# A minibinder against D,D-heptose 1,7-bisphosphate phosphatase

A loop tyrosine, with a proline beside it and several arginines in the surrounding surface, marked the site on this target, D,D-heptose 1,7-bisphosphate phosphatase from Actinomycetes. Every structure and binding outcome here was computed, and none was measured.

Target sequence: MARTSRTDATPSRASRRAQVPAGPVRRPEAVLFDRDGTLCVDLPYNGDPRRVRPTATAAAALARLRSAGVPTAVVSNQSGVGRGLITMDQVEAVNRRLGELLGGLGPVLVCPHLPADGCGCRKPAPGLLVAAAARLGVPPERCAVVGDIGADMAAALAVRARGVLVPTPVTRAEEVAAAPETATDLLAAVELLLTGPAPAAPRQPQPQPWPWPRAVPA

Starting minibinder, 68 residues: MKIEELDLTPETLRRLARQNPAWYFVLWREMGREAFERLLDRAFSEDPAWAVELLRRMRAVEEGEGEL

Computed backbone of the complex, before any changes:
Amino acid sequence: MARTSRTDATPSRASRRAQVPAGPVRRPEAVLFDRDGTLCVDLPYNGDPRRVRPTATAAAALARLRSAGVPTAVVSNQSGVGRGLITMDQVEAVNRRLGELLGGLGPVLVCPHLPADGCGCRKPAPGLLVAAAARLGVPPERCAVVGDIGADMAAALAVRARGVLVPTPVTRAEEVAAAPETATDLLAAVELLLTGPAPAAPRQPQPQPWPWPRAVPA
Amino acid sequence: MKIEELDLTPETLRRLARQNPAWYFVLWREMGREAFERLLDRAFSEDPAWAVELLRRMRAVEEGEGEL
């Protein structure tokens, strides 16, 4: 006996169901951000806090997460330290300035190693994510990771965390195509994480109108 | 080649960085941070596409496809 129960589901449930499963339905318990190219404009080996420039929606994105009660941390590869181009004190000064500009970052974890050092912390290895999740008291698989390149997505995959790619002009097309989820900017990424897929947001790199910040005179 | 023998214009800097990114960081150390950063900012202003190219090359170095 076939009848339309609930009436307004008159098209069969089969015809209304999405053919592809929806993305993850659970809101992350924490968000782990890449720094360069994600929270701030990428300036290679920057050790000068006066040159820190947040990306256009970084402040709004972090404010949105604070309002939702979702803790954050930053996980950053800083090979400039291992290369002798900047010091850990300079890294800390840049991170402190970024926190001042964004209203707080949460814990900031840094890998100082060279790519050839074979460490467990440099992304795409998962060590920074594991440590950040532990600092927040959240299992890594219940975190989301937001970054601009495939190394961020690979680190997320290694711990079964949700990954959202926010491309820049240096993000490769194959990284965009392979990303589990993408967003046009950081606020869109956060809205996707908190409420589900953003309506009508296309998957494409978002150009930066100014590639290099300048130091602001004291 | 010695730093004092180079013509350190924005065009020279862009040429050296395309040939060998390590000259970028040698110049950083030798000129002092502020002078080098002003020269670099001027060069990027004149050729923003080069800034993206440099970032792509630096990324390749960071992935083990080159050396500083």

Initially, binder F25, M58 and E62 surrounded that tyrosine, Y45. The binder's helix 3 faced target R51, while helix 4 ran past target P169, V170 and R172. Each step made swaps in the parent, the best design so far.

## Step 1: E37D, F44R

The E37D and F44R swaps enhanced predicted affinity and were kept. The shorter acid retained the salt bridge to target R51 and remained near target D48. Binder position 44 gave up packing against target W212 and only grazed target D42, L43 and P44. These contacts did not explain the gain.

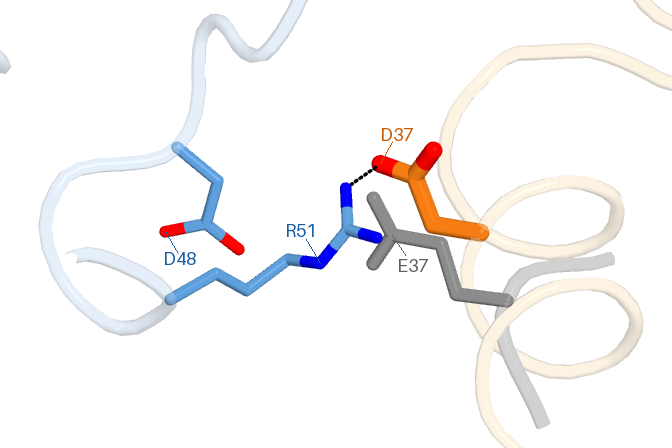
E37D beside target D48 and R51, with the old side chain gray, the new one orange and target residues blue. Only one of the repeated predictions is pictured each time, with dashes for its possible hydrogen bonds; the description keeps to bonds found in a majority of the models.

## Step 2: Y24F, R29V

For Y24F with R29V, binding was expected to fall, and the parent stayed. Binder Y24 had hydrogen-bonded to the target's P44 backbone and rested against its Y45; phenylalanine, lacking the hydroxyl, did neither. V29 lost a glancing contact with target R83, and binder W28 left target L85. The hydroxyl plausibly mattered, although neither swap was tested alone.

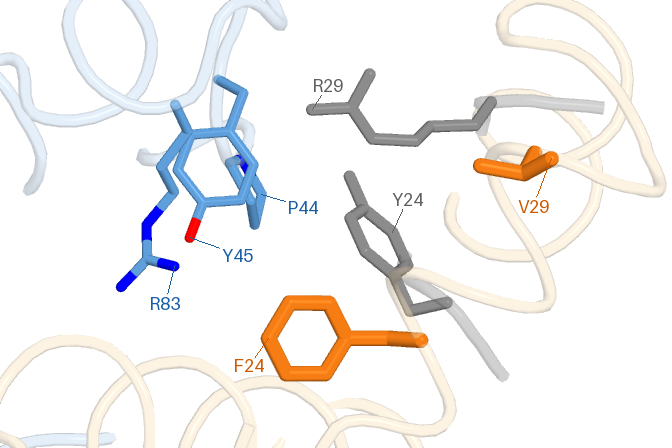
Y24F and R29V with target P44, Y45 and R83.

## Step 3: R33E, D37E

By prediction, R33E with D37E greatly diminished binding, and both were dropped. The variant could not be placed reliably. Binder R33 had donated a hydrogen bond to the target's L85 backbone, which glutamate cannot do. Since E37 had already paired with target R51 in the starting design, the charge reversal was the likelier cause.

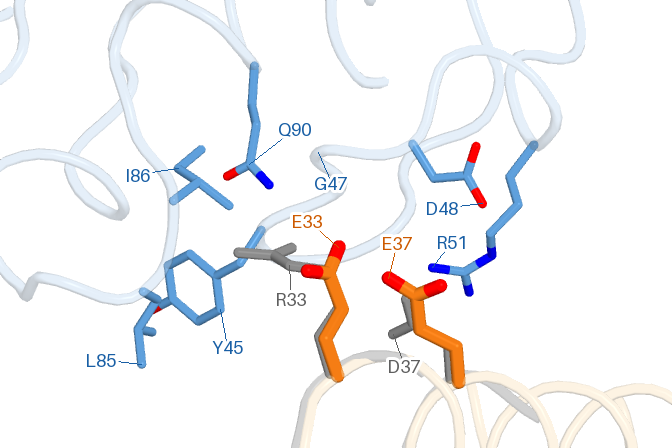
R33E and D37E laid onto the parent's pose, near target D48, R51 and L85.

## Step 4: L40D, E63L

L40D and E63L improved computed binding and were carried forward. On helix 3, D40 turned a marginal contact with target R51 into a salt bridge, joining binder D37 and D41. L63 surrendered a salt bridge to target R172 but escaped the like charge of target E175. Either the added attraction or the relieved repulsion could have helped.

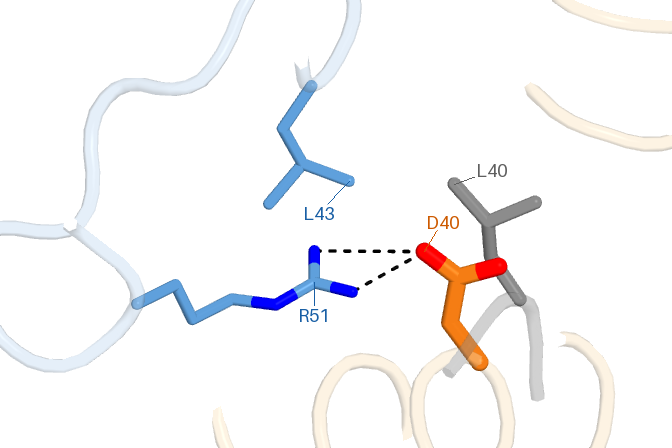
L40D with target L43 and R51.

## Step 5: D37V, D40E, E65I

Next came D37V, D40E and E65I, which sharply worsened modelled binding and were discarded. V37 and I65 still touched target R51 and R172, respectively, but could not form the former salt bridges; E40 kept its bridge to target R51. Offering hydrocarbon to two arginines in place of acids probably outweighed the new packing around target P44 and Y45.

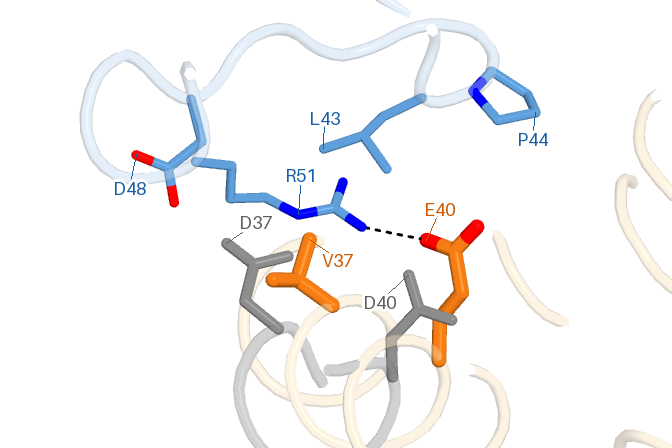
D37V and D40E with target L43, P44, D48 and R51.

## Step 6: D37L, S45N, R59S

The D37L, S45N and R59S swaps greatly reduced predicted affinity, so the parent stood. No dependable pose emerged. In the parent, D37 had paired with target R51, and R59 with target D42 and D148, while S45 had no stable contact. Removing complementary charges from two helices at once was a reasonable explanation.

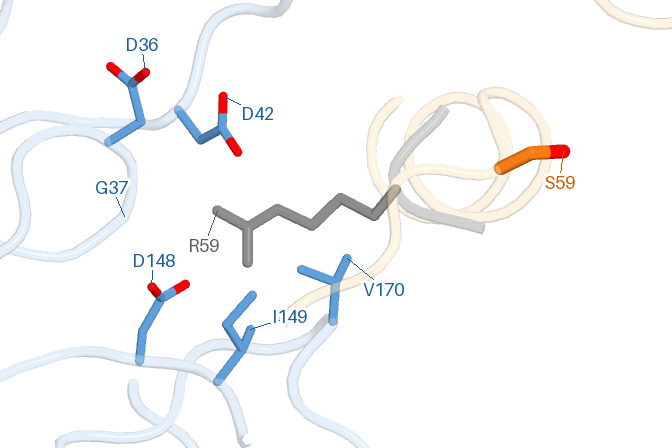
R59S laid onto the parent's pose, near target D42, D148 and V170.

## Step 7: Y24Q, E34R, L55N

For Y24Q, E34R and L55N, binding was expected to rise, and this became the parent. N55 exchanged leucine's packing against target V170 for a hydrogen bond to the target's D42 backbone. R34 formed a salt bridge with target D48, despite the nearby target R50. Binder position 24 had already lost its contacts and gained none.

The pose also shifted: binder R33 gained hydrogen bonds to the backbone of target Y45 and L85, while binder R59 lost its salt bridges. No single swap could be credited.

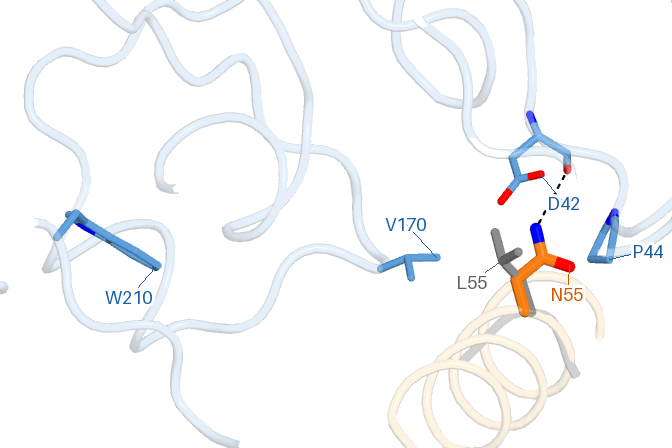
L55N with target D42, P44 and V170.

## Step 8: S45W, R57E, L63A

According to the model, S45W, R57E and L63A severely diminished binding, and none was kept. The binder's placement became uncertain. Neither S45 nor R57 had engaged the target steadily, and L63 had only brushed target R172, so the old contacts did not account for so large a loss.

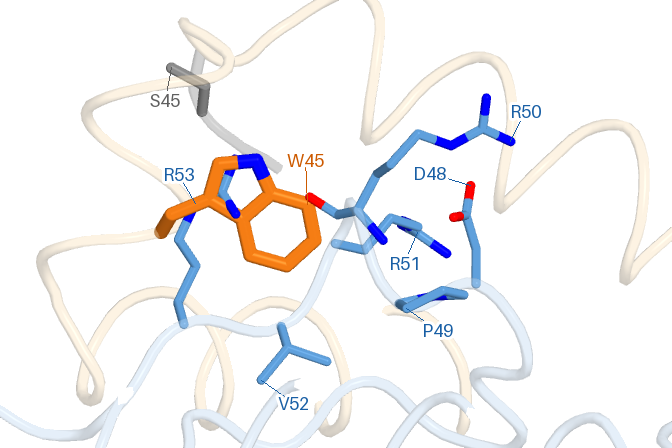
S45W laid onto the parent's pose, near target R50, R51 and R53.

## Step 9: S45W, V52I

With S45W and V52I, the prediction was much weaker binding, and the parent remained. Binder V52 had rested against target P169, but the variant gave no trustworthy pose for comparison. Sharing a bulky tryptophan with step 8 cast suspicion on S45W without isolating it.

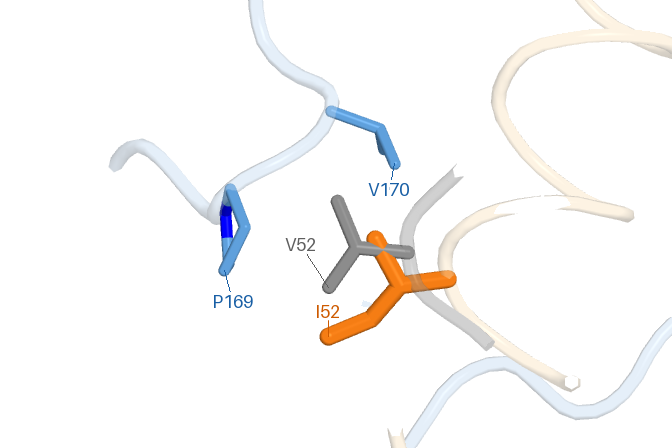
V52I with target P169 and V170.

## Step 10: R33E, E62I, E65V

This step tried R33E, E62I and E65V, which made modelled binding far worse and were rejected. No reliable complex resulted. Binder E62 had hydrogen-bonded to target Y45 and S79 and paired with target R83 and R122, a network isoleucine cannot support. The swaps also removed the acid facing target R172 and the arginine bonded to the target's backbone. Any of these losses could have contributed.

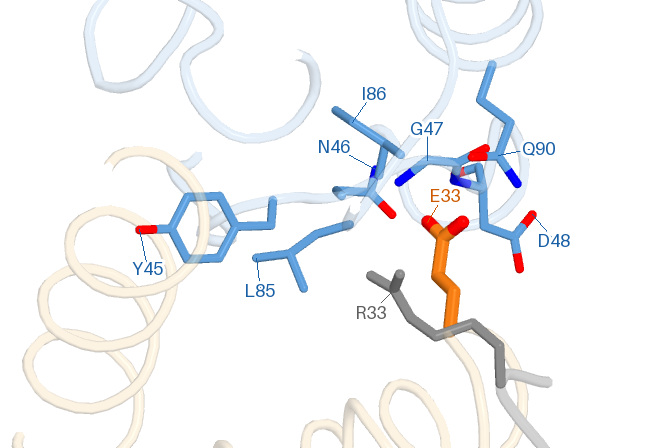
R33E laid onto the parent's pose, near target Y45, D48 and L85.

## Step 11: F25L, R44W, M58E

The F25L, R44W and M58E swaps cut predicted affinity steeply and were set aside. The pose was unresolved. In the parent, F25 had covered target Y45 and L85, M58 target P44 and Y45, and R44 target L43. Removing an aromatic ring and introducing a charge probably suited this largely nonpolar patch poorly, though the tryptophan's bulk could also have interfered.

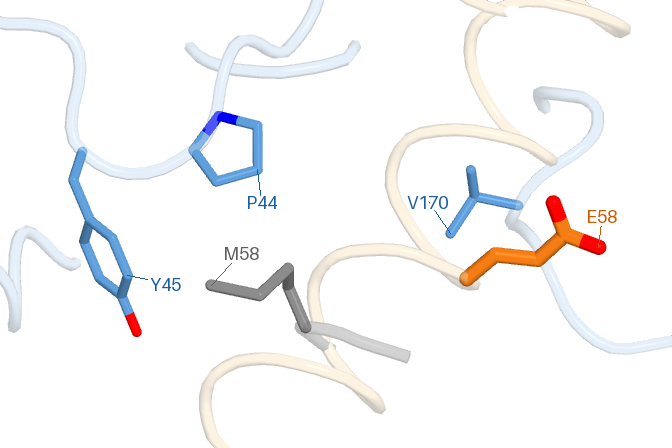
M58E laid onto the parent's pose, near target P44, Y45 and V170.

## Step 12: D41L, L63D

For D41L with L63D, binding was expected to fall substantially, leaving the parent in place. L41 lost the salt bridge to target R51, and binder R33 lost its bond to the target's Y45 backbone. D63 gained a bridge to target R172, suggesting that an acid there could not repay one removed from helix 3.

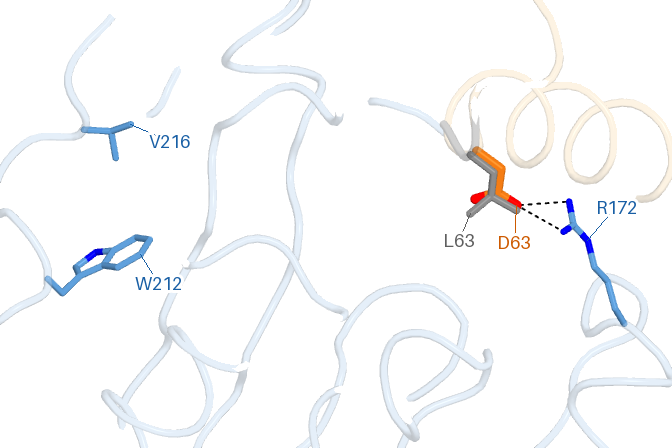
L63D with target R172, W212 and V216.

## Step 13: L13F, V52I, L54F

L13F, V52I and L54F likely enhanced binding, by the model's account, and were adopted. I52 sat against target P169 as valine had, and binder E62 regained a backbone hydrogen bond with target R122. Neither phenylalanine contacted the target steadily, so better packing within the binder was possible but unproven. V52I, part of the loss in step 9, was acceptable in this company.

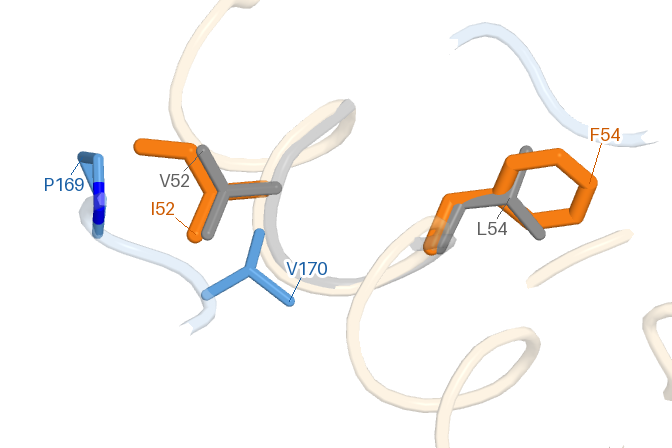
V52I and L54F with target P169 and V170.

## Step 14: W28M, A35E, S45W

W28M, A35E and S45W left computed binding about unchanged, and the parent was retained. Binder W28 had lain against target Y45 and L85, whereas methionine merely skimmed the latter. Binder R33 recovered its bond to the target's L85 backbone, perhaps compensating. E35 and W45 made no lasting contact, and the tolerance of S45W here argued against blaming it alone for steps 8 and 9.

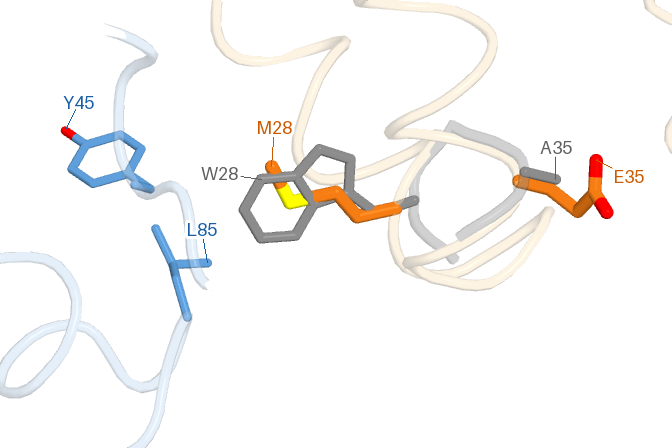
W28M and A35E with target Y45 and L85.

## Step 15: A35E, R57E, L63A

Then came A35E, R57E and L63A, which worsened predicted binding and were not kept. Alanine lost leucine's light contacts with target I149 and R172, while binder positions 35 and 57 had no steady partner before or after. R57E and L63A had also appeared together in step 8, pointing to one or both, though the contacts explained little.

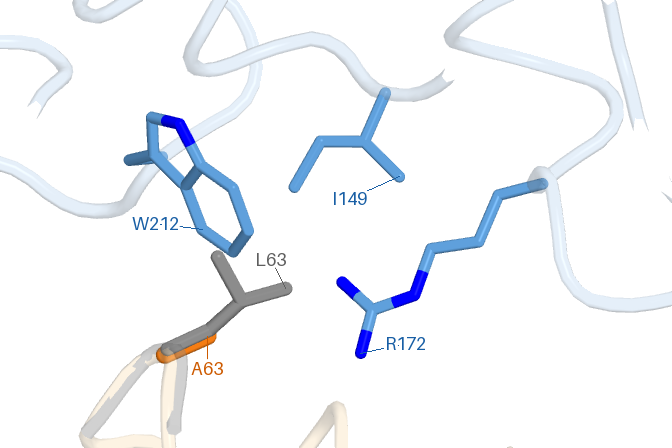
L63A with target I149, R172 and W212.

## What the target wanted

The best design came from step 13, with predicted binding far better than the start. It carried L13F, Y24Q, E34R, E37D, L40D, F44R, V52I, L54F, L55N and E63L.

Final sequence: MKIEELDLTPETFRRLARQNPAWQFVLWREMGRRAFDRLDDRARSEDPAWAIEFNRRMRAVELGEGEL

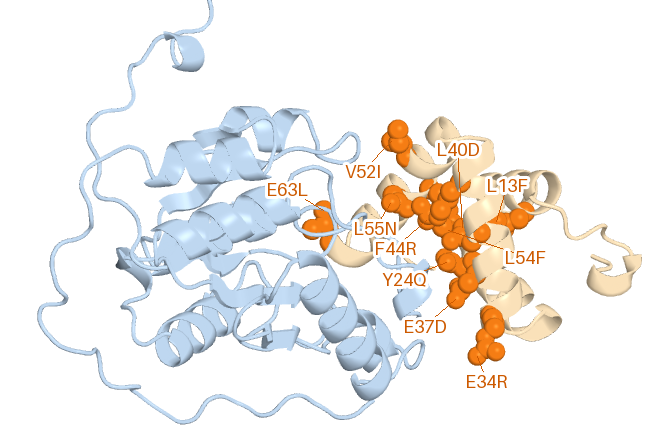
The final complex, with the target pale blue, the binder pale orange and side chains that differ from the start as orange spheres.

The predictions favored aspartates at binder positions 37, 40 and 41 around target R51, and large nonpolar side chains at 25, 28 and 58 over target P44, Y45 and L85. Methionine was tolerated at 28. Binder R33 supplied a hydrogen-bond donor to the target's backbone beside that patch.

Along helix 4, the favored design placed nonpolar I52 against target P169 and used N55 and R56 to bond to the target's backbone. Binder R59 again paired with target D42 and D148 in the final structure, E62 linked target Y45, S79, R83 and R122, and E65, beyond the helix, met target R172.

Because swaps always came in groups, each preference remained an inference. The predictions disfavored sets that reversed the charge at binder position 33, replaced the acids at 37, 41, 62 or 65 with nonpolar residues, put an acid at 58, or shortened R59 or L63 to serine and alanine, respectively.